The target was a YciE/YciF family protein, with this sequence: MGLFTKDIVTFEDLFLHQLQDVYYAENQITKALPTMIEKATDAGLKAGFQQHLRETEGQIRRLEQVFDKLGEQPKGATCPAIQGIIKEANEVAGDIADKAVLDAALIASAQAVEHYEIARYGTMIAWANQLGRTEIAAILQETLDEEYATDDKLTAMATGKLNARAEDAVSAQ

The starting antibody Fv, with its heavy chain (HC) and light chain (LC) each numbered sequentially, was: VH: QVQLQESGPGLVKPSQTLSLTCSFSGFSLSTSKVDVGWIRQPSGKGLEWLAYIIHGGVTAYNPSLKSRLTISKDTSKNQVSLKITSVTAADTAVYFCARNEGGDGFYWGQGTLVTVSS VL: DIQMTQSTSSLSASVGDRVTITCRASQRIYNKLAWYQQKPGKAVKLLIYYTSKLASGVPSRFSGSGSGTDYTLTISSLQQEDFATYFCQQYNSLLFTFGQGTKLEIK

Folding the sequences together gives this model.
Amino acid sequence: MGLFTKDIVTFEDLFLHQLQDVYYAENQITKALPTMIEKATDAGLKAGFQQHLRETEGQIRRLEQVFDKLGEQPKGATCPAIQGIIKEANEVAGDIADKAVLDAALIASAQAVEHYEIARYGTMIAWANQLGRTEIAAILQETLDEEYATDDKLTAMATGKLNARAEDAVSAQ
Amino acid sequence: QVQLQESGPGLVKPSQTLSLTCSFSGFSLSTSKVDVGWIRQPSGKGLEWLAYIIHGGVTAYNPSLKSRLTISKDTSKNQVSLKITSVTAADTAVYFCARNEGGDGFYWGQGTLVTVSS
Amino acid sequence: DIQMTQSTSSLSASVGDRVTITCRASQRIYNKLAWYQQKPGKAVKLLIYYTSKLASGVPSRFSGSGSGTDYTLTISSLQQEDFATYFCQQYNSLLFTFGQGTKLEIK
Repeated sequence: MGLFTKDIVTFEDLFLHQLQDVYYAENQITKALPTMIEKATDAGLKAGFQQHLRETEGQIRRLEQVFDKLGEQPKGATCPAIQGIIKEANEVAGDIADKAVLDAALIASAQAVEHYEIARYGTMIAWANQLGRTEIAAILQETLDEEYATDDKLTAMATGKLNARAEDAVSAQ
Repeated sequence: QVQLQESGPGLVKPSQTLSLTCSFSGFSLSTSKVDVGWIRQPSGKGLEWLAYIIHGGVTAYNPSLKSRLTISKDTSKNQVSLKITSVTAADTAVYFCARNEGGDGFYWGQGTLVTVSS
Repeated sequence: DIQMTQSTSSLSASVGDRVTITCRASQRIYNKLAWYQQKPGKAVKLLIYYTSKLASGVPSRFSGSGSGTDYTLTISSLQQEDFATYFCQQYNSLLFTFGQGTKLEIK
């Protein structure tokens, strides 16, 4: 008995399951981002999360285009990986009172999500190309580029100011 | 058919506040996932991004001007406004509003000329 | 700030020529690049978004390419109506920036 709602028999079945897994994950991310926006203090960080929410809504639409090109209905399959990442993020954030420390934690949690997506989209692009579906690979590449850009922005904020602010909140520098 | 229409005072005296309004038709700011921004172009010069407001209300400003700029959204009037305080002759320009949907480039209004002169 | 540089401020060309306009970003912009056309007395027109995608109603003689920090707009066979100023713009960061513009003039 598999861990999923149906058996994966072919390579195409695996590709479809991965698409459904990521479709679920993207929808969970859109539900999580409003809370992250509310909890963030730095204006640049809030704006970054807001922009990423818009991008993630666009990423869901791209996955729906991919399902259409495959002749499949868009639906999610439960993704335990994204559930675990989001749960950990919420638990850590709930334990933090200092606003500067919270901003640093929100970046770290957001980057964990981004790197999960980078791995999954990279794999799906490679599988789409192996299946001869270069038009699908191109659609998925747009999302992968957005995830890299988001990760770069988060790194720049963290290393440019926000980690230093978090350290200063509890110690002199 | 989405349309953007800038309106402004035409002439403003130095040290006053310049107020600009971008009016939208063909969609609703309250229900659309649209970012709105303001750009200016002094005569014969390049384009300078001033400010934008993301559909959820978060704002960003050109750092060289941010102390003088305020962007705001009025969804009941379907409008986005820009204010620039303490204007000088250097603020003389054509001012454009622009919108995007999904983060993929901007569609612009026709622009409105503002002259700062005593 | 991500600086956008169009090193050529003006180009002269004849109808029928192939023209290439370049744009360089000060850091990676992940193909989040648009090209605009501006003519005197006209609205600024979106030509290309996401490096290479044509905006609606834009003739196929316009094309875009590039990656990383280096991007190009190409007009494959210049028409009379293509004499204009062309701007690149990045939208990878929260603070959008424009290139200085390249004016395309009749030779």

All structures and binding effects described here were computed, and none was measured.

The first design carried HC G56L, an edit predicted to be advantageous. The glycine, in CDR-H2, had only grazed target Q50, whereas leucine rested against target L53. Giving this position a side chain probably let it bury some hydrophobic surface on the target helix. Although LC Y30 lost contact with target Y148 and LC Y50 lost a hydrogen bond to the backbone of target E142, the edit was carried forward.

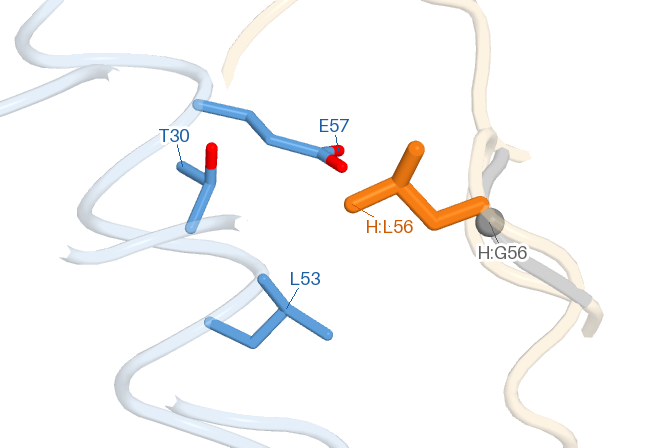
HC G56L near target T30, L53 and E57, with the old binder laid onto the new pose, the old side chain gray, the new one orange and target residues blue. Here and below, any dashes link polar atoms that lie close in one sampled model; only those that persist from model to model count as bonds in the text.

Adding HC H55Y, one position earlier in the loop, was also predicted to be advantageous. Histidine had lain against target E57. Tyrosine hydrogen-bonded to that glutamate and packed against target R54, suggesting that both its hydroxyl and its ring were useful. The pose also shifted, bringing a backbone hydrogen bond from HC K33 to target R54 among other changes, so the benefit may not have been purely local. HC H55Y/G56L became the best design so far.

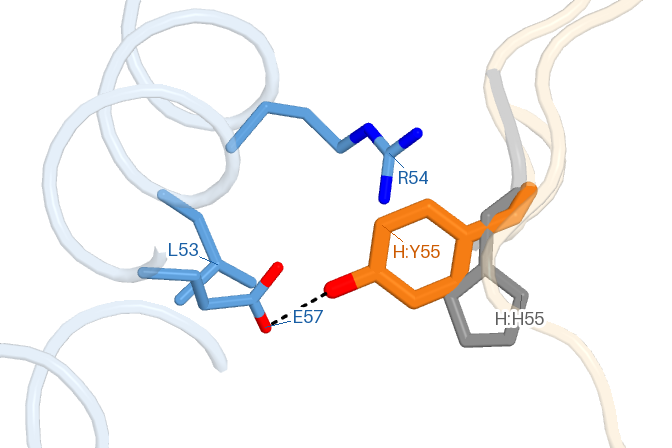
HC H55Y near target L53, R54 and E57, with the old binder laid onto the new pose.

At the same position, HC Y55E was predicted to be severely damaging. The variant could not be placed reliably on the target, so its contacts were unknown. Glutamate removed the ring that had met target R54 and would have put a negative charge beside target E57, a likely source of repulsion.

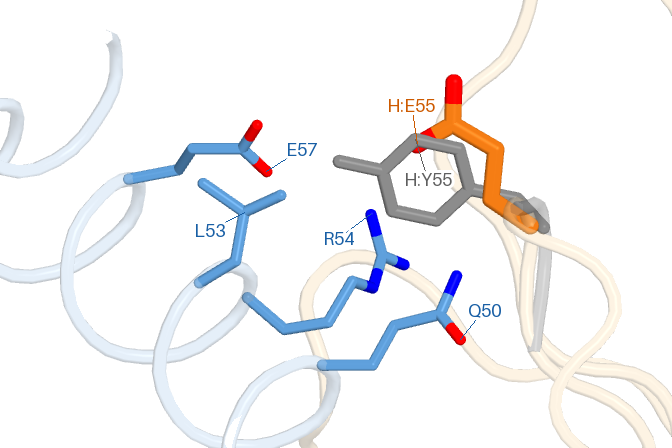
HC Y55E laid onto the earlier pose, near target Q50, L53, R54 and E57.

In CDR-L3, the prediction for LC N92W was damaging. Asparagine had hydrogen-bonded to target Q51 and K153 through its backbone. Tryptophan kept both bonds and added packing against target K153, so the contacts did not explain the result. Asparagine was retained.

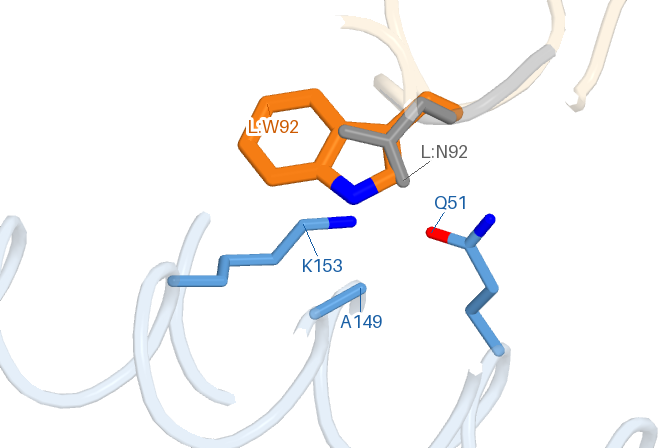
LC N92W with target Q51, A149 and K153.

Shortening the CDR-H2 leucine with HC L56V was predicted to be damaging. In the best design so far, leucine now lay against target Q50. Valine touched target L53 instead, and LC Y50 lost its hydrogen bond to the backbone of target E142, which had returned with HC H55Y. The shorter, beta-branched side chain may have fitted this surface less well, despite new packing elsewhere.

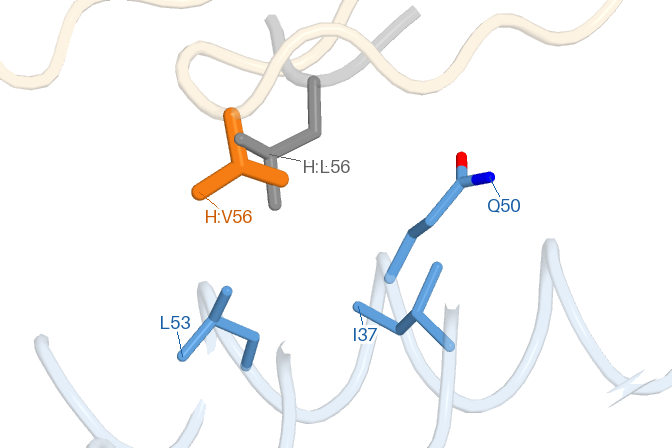
HC L56V with target I37, Q50 and L53.

The next design, HC K33H in CDR-H1, had a damaging predicted effect. Lysine had formed a salt bridge with target E57 and a backbone hydrogen bond to target R54. Histidine replaced these with a hydrogen bond to target E57. Being mostly uncharged at neutral pH, it was probably a poorer partner for the carboxylate.

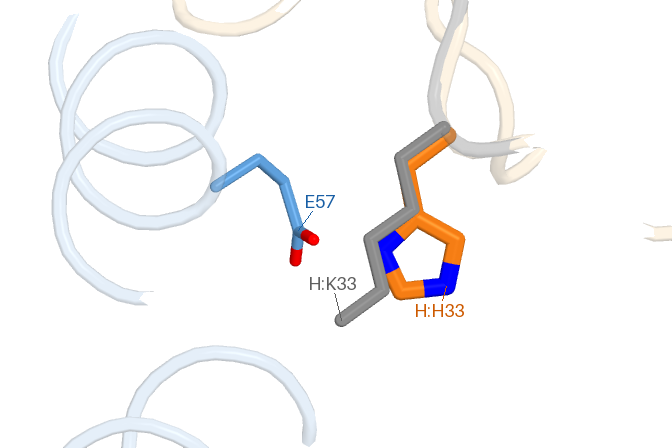
HC K33H beside target E57, with the old binder laid onto the new pose.

Reversing the charge with HC K33D was predicted to be severely damaging. No dependable model of the complex emerged. Aspartate could not reproduce the salt bridge from lysine to target E57, and it plausibly turned that attraction into repulsion.

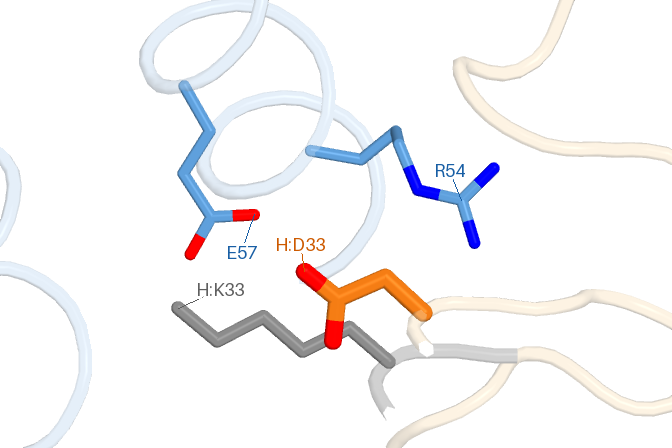
HC K33D with target R54 and E57.

HC L56Q, a polar replacement in CDR-H2, was predicted to be damaging. Like valine, glutamine contacted target L53 in place of target Q50. Because glutamine has ample reach, length alone could not account for both outcomes. Leucine's combination of shape and hydrophobicity seemed to suit the site better.

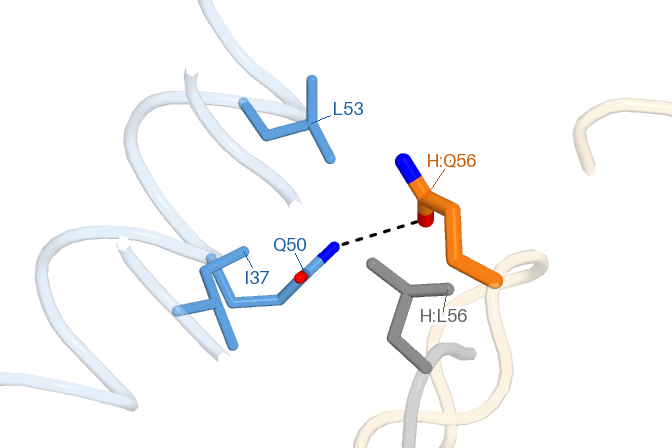
HC L56Q with target I37, Q50 and L53.

In CDR-L1, LC Y30Q came out as damaging in the predictions. Tyrosine had lain across target Y148 and A149 while hydrogen-bonding to target D152. Glutamine kept only the contact with target A149. Its amide can form hydrogen bonds, but it apparently could not stand in for a broad ring holding a hydroxyl at its far end.

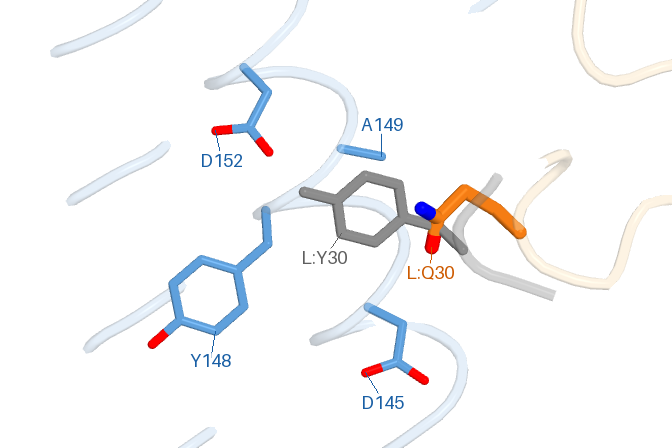
LC Y30Q with target D145, Y148, A149 and D152.

A severely damaging effect was predicted for HC I54D in CDR-H2. Isoleucine had packed against target Q50, while the aspartate variant gave no trustworthy pose. A short, charged side chain would offer less packing surface and be costly to strip of water, which may explain the loss.

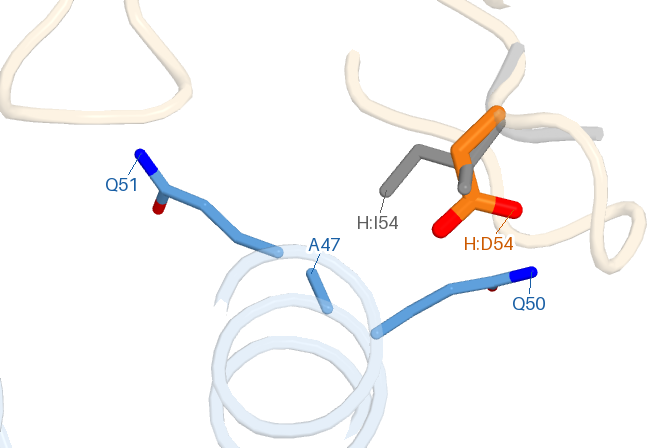
HC I54D laid onto the earlier pose, near target A47, Q50 and Q51.

LC Y30H placed a different ring in CDR-L1 and was predicted to be severely damaging. Histidine, like glutamine, touched target A149 but gave up the contacts with target Y148 and D152. Across the interface, HC K33 and HC Y55 also lost their contacts with target R54, which might account for the larger penalty. Aromatic character alone did not appear sufficient, and tyrosine stayed.

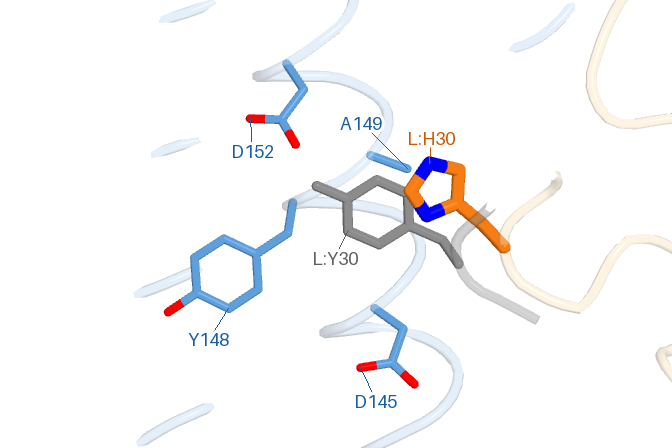
LC Y30H with target D145, Y148, A149 and D152.

Back in CDR-H1, HC K33N was predicted to be damaging. Asparagine preserved the backbone hydrogen bond to target R54 but not the salt bridge with target E57, and LC Y91 lost a backbone hydrogen bond to target Q51. Together with the histidine and aspartate designs, this pointed to a need for a long, positively charged side chain.

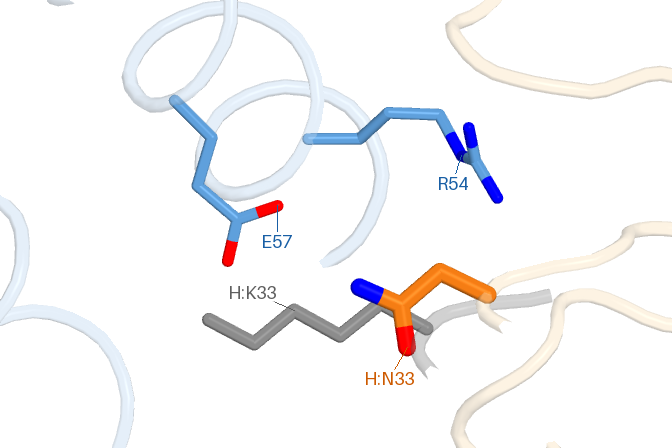
HC K33N with target R54 and E57.

For HC D35S, in the same loop, the predicted effect was damaging. Aspartate had packed against target R54 and formed a salt bridge with it, whereas serine made no persistent contact. The binder shifted, and HC K33 lost its bonds to target R54 and E57. New packing around CDR-H2 did not compensate, suggesting that the aspartate's charge pair helped hold the heavy chain in position.

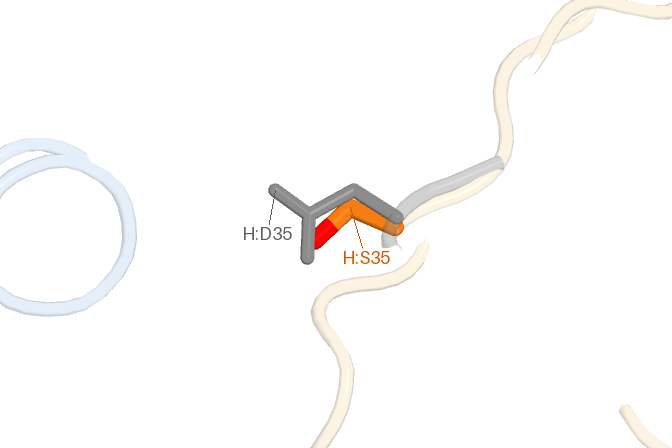
HC D35S, with the old binder laid onto the new pose and no target residue close enough to draw.

Removing a hydroxyl with HC Y55F was predicted to be damaging. Phenylalanine still touched target E57 but could not hydrogen-bond to it, and the packing against target R54 disappeared. The tyrosine hydroxyl thus seemed both to supply a polar bond and to orient this CDR-H2 ring.

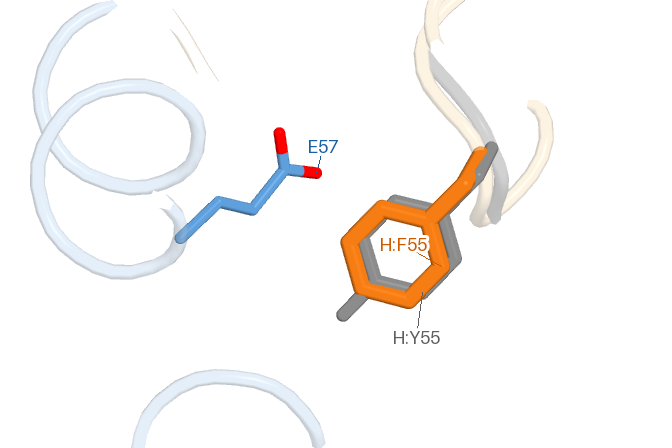
HC Y55F beside target E57, with the old binder laid onto the new pose.

The neighbouring edit HC I54F was predicted to be strongly advantageous. Where isoleucine had reached only target Q50, phenylalanine spread over target Q50, Q51 and R54. Glutamine and arginine offer methylene groups and flat ends for a ring to lie against, which probably made this polar patch a good aromatic site. An approach between the like charges of LC K53 and target R62 also vanished, as did the hydrogen bond from LC Y50 to the backbone of target E142. The edit joined the best design so far.

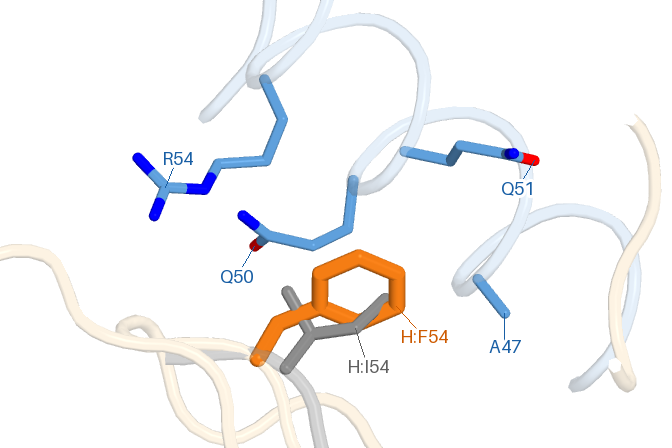
HC I54F with target A47, Q50, Q51 and R54.

Made on that background, HC F54R was predicted to be severely damaging. The modelling settled on no reliable arrangement of the complex. Arginine removed the ring that had covered target Q50, Q51 and R54, and its charge may have been repelled by target R54. With aspartate also disfavored, this position appeared to prefer a nonpolar side chain to either charge.

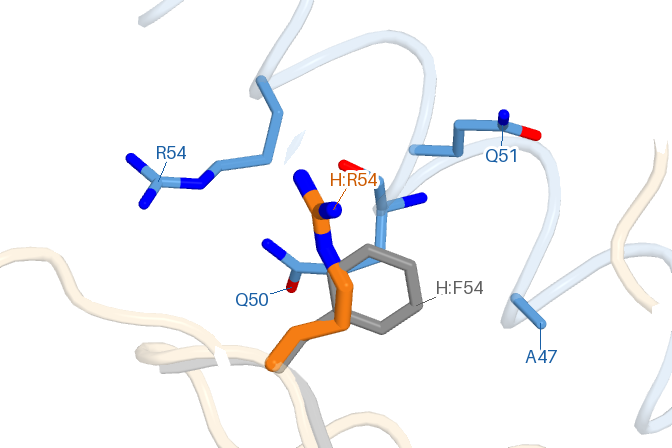
HC F54R laid onto the earlier pose, near target A47, Q50, Q51 and R54.

The best design overall was HC I54F/H55Y/G56L, a combination predicted to be strongly advantageous relative to the start, with a confidently modelled interface. Its sequence was: VH: QVQLQESGPGLVKPSQTLSLTCSFSGFSLSTSKVDVGWIRQPSGKGLEWLAYIFYLGVTAYNPSLKSRLTISKDTSKNQVSLKITSVTAADTAVYFCARNEGGDGFYWGQGTLVTVSS VL: DIQMTQSTSSLSASVGDRVTITCRASQRIYNKLAWYQQKPGKAVKLLIYYTSKLASGVPSRFSGSGSGTDYTLTISSLQQEDFATYFCQQYNSLLFTFGQGTKLEIK

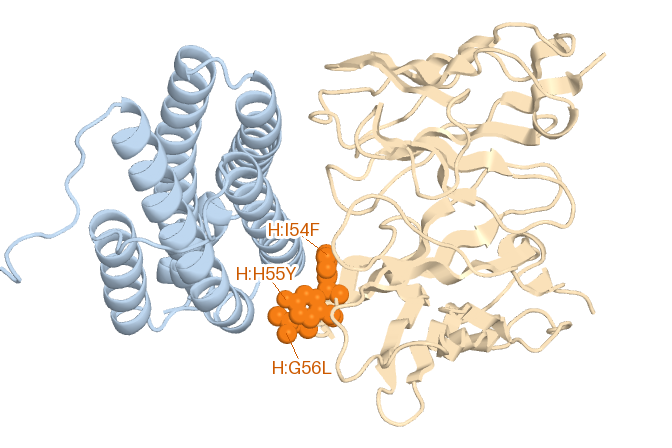
The whole final complex, with the target pale blue, the binder pale orange and the side chains of HC I54F/H55Y/G56L as orange spheres.

The predictions favored a binder that covered the target helix from Q50 to E57 with three adjacent CDR-H2 side chains: a nonpolar aromatic ring at HC 54, a tyrosine at HC 55 to bond with target E57, and a leucine at HC 56. Beside these they favored complementary charges, with HC K33 paired to target E57 and HC D35 to target R54. On the light chain they preferred tyrosine at LC 30, lying along target D145, Y148 and A149 and bonding to target D152.

They disfavored charge at HC 54, acids at HC 33 or HC 55, the loss of either CDR-H1 salt bridge, and smaller substitutes for either tyrosine. Valine or glutamine at HC 56 and tryptophan at LC 92 also fared worse, the tryptophan showing that an added contact need not improve predicted binding.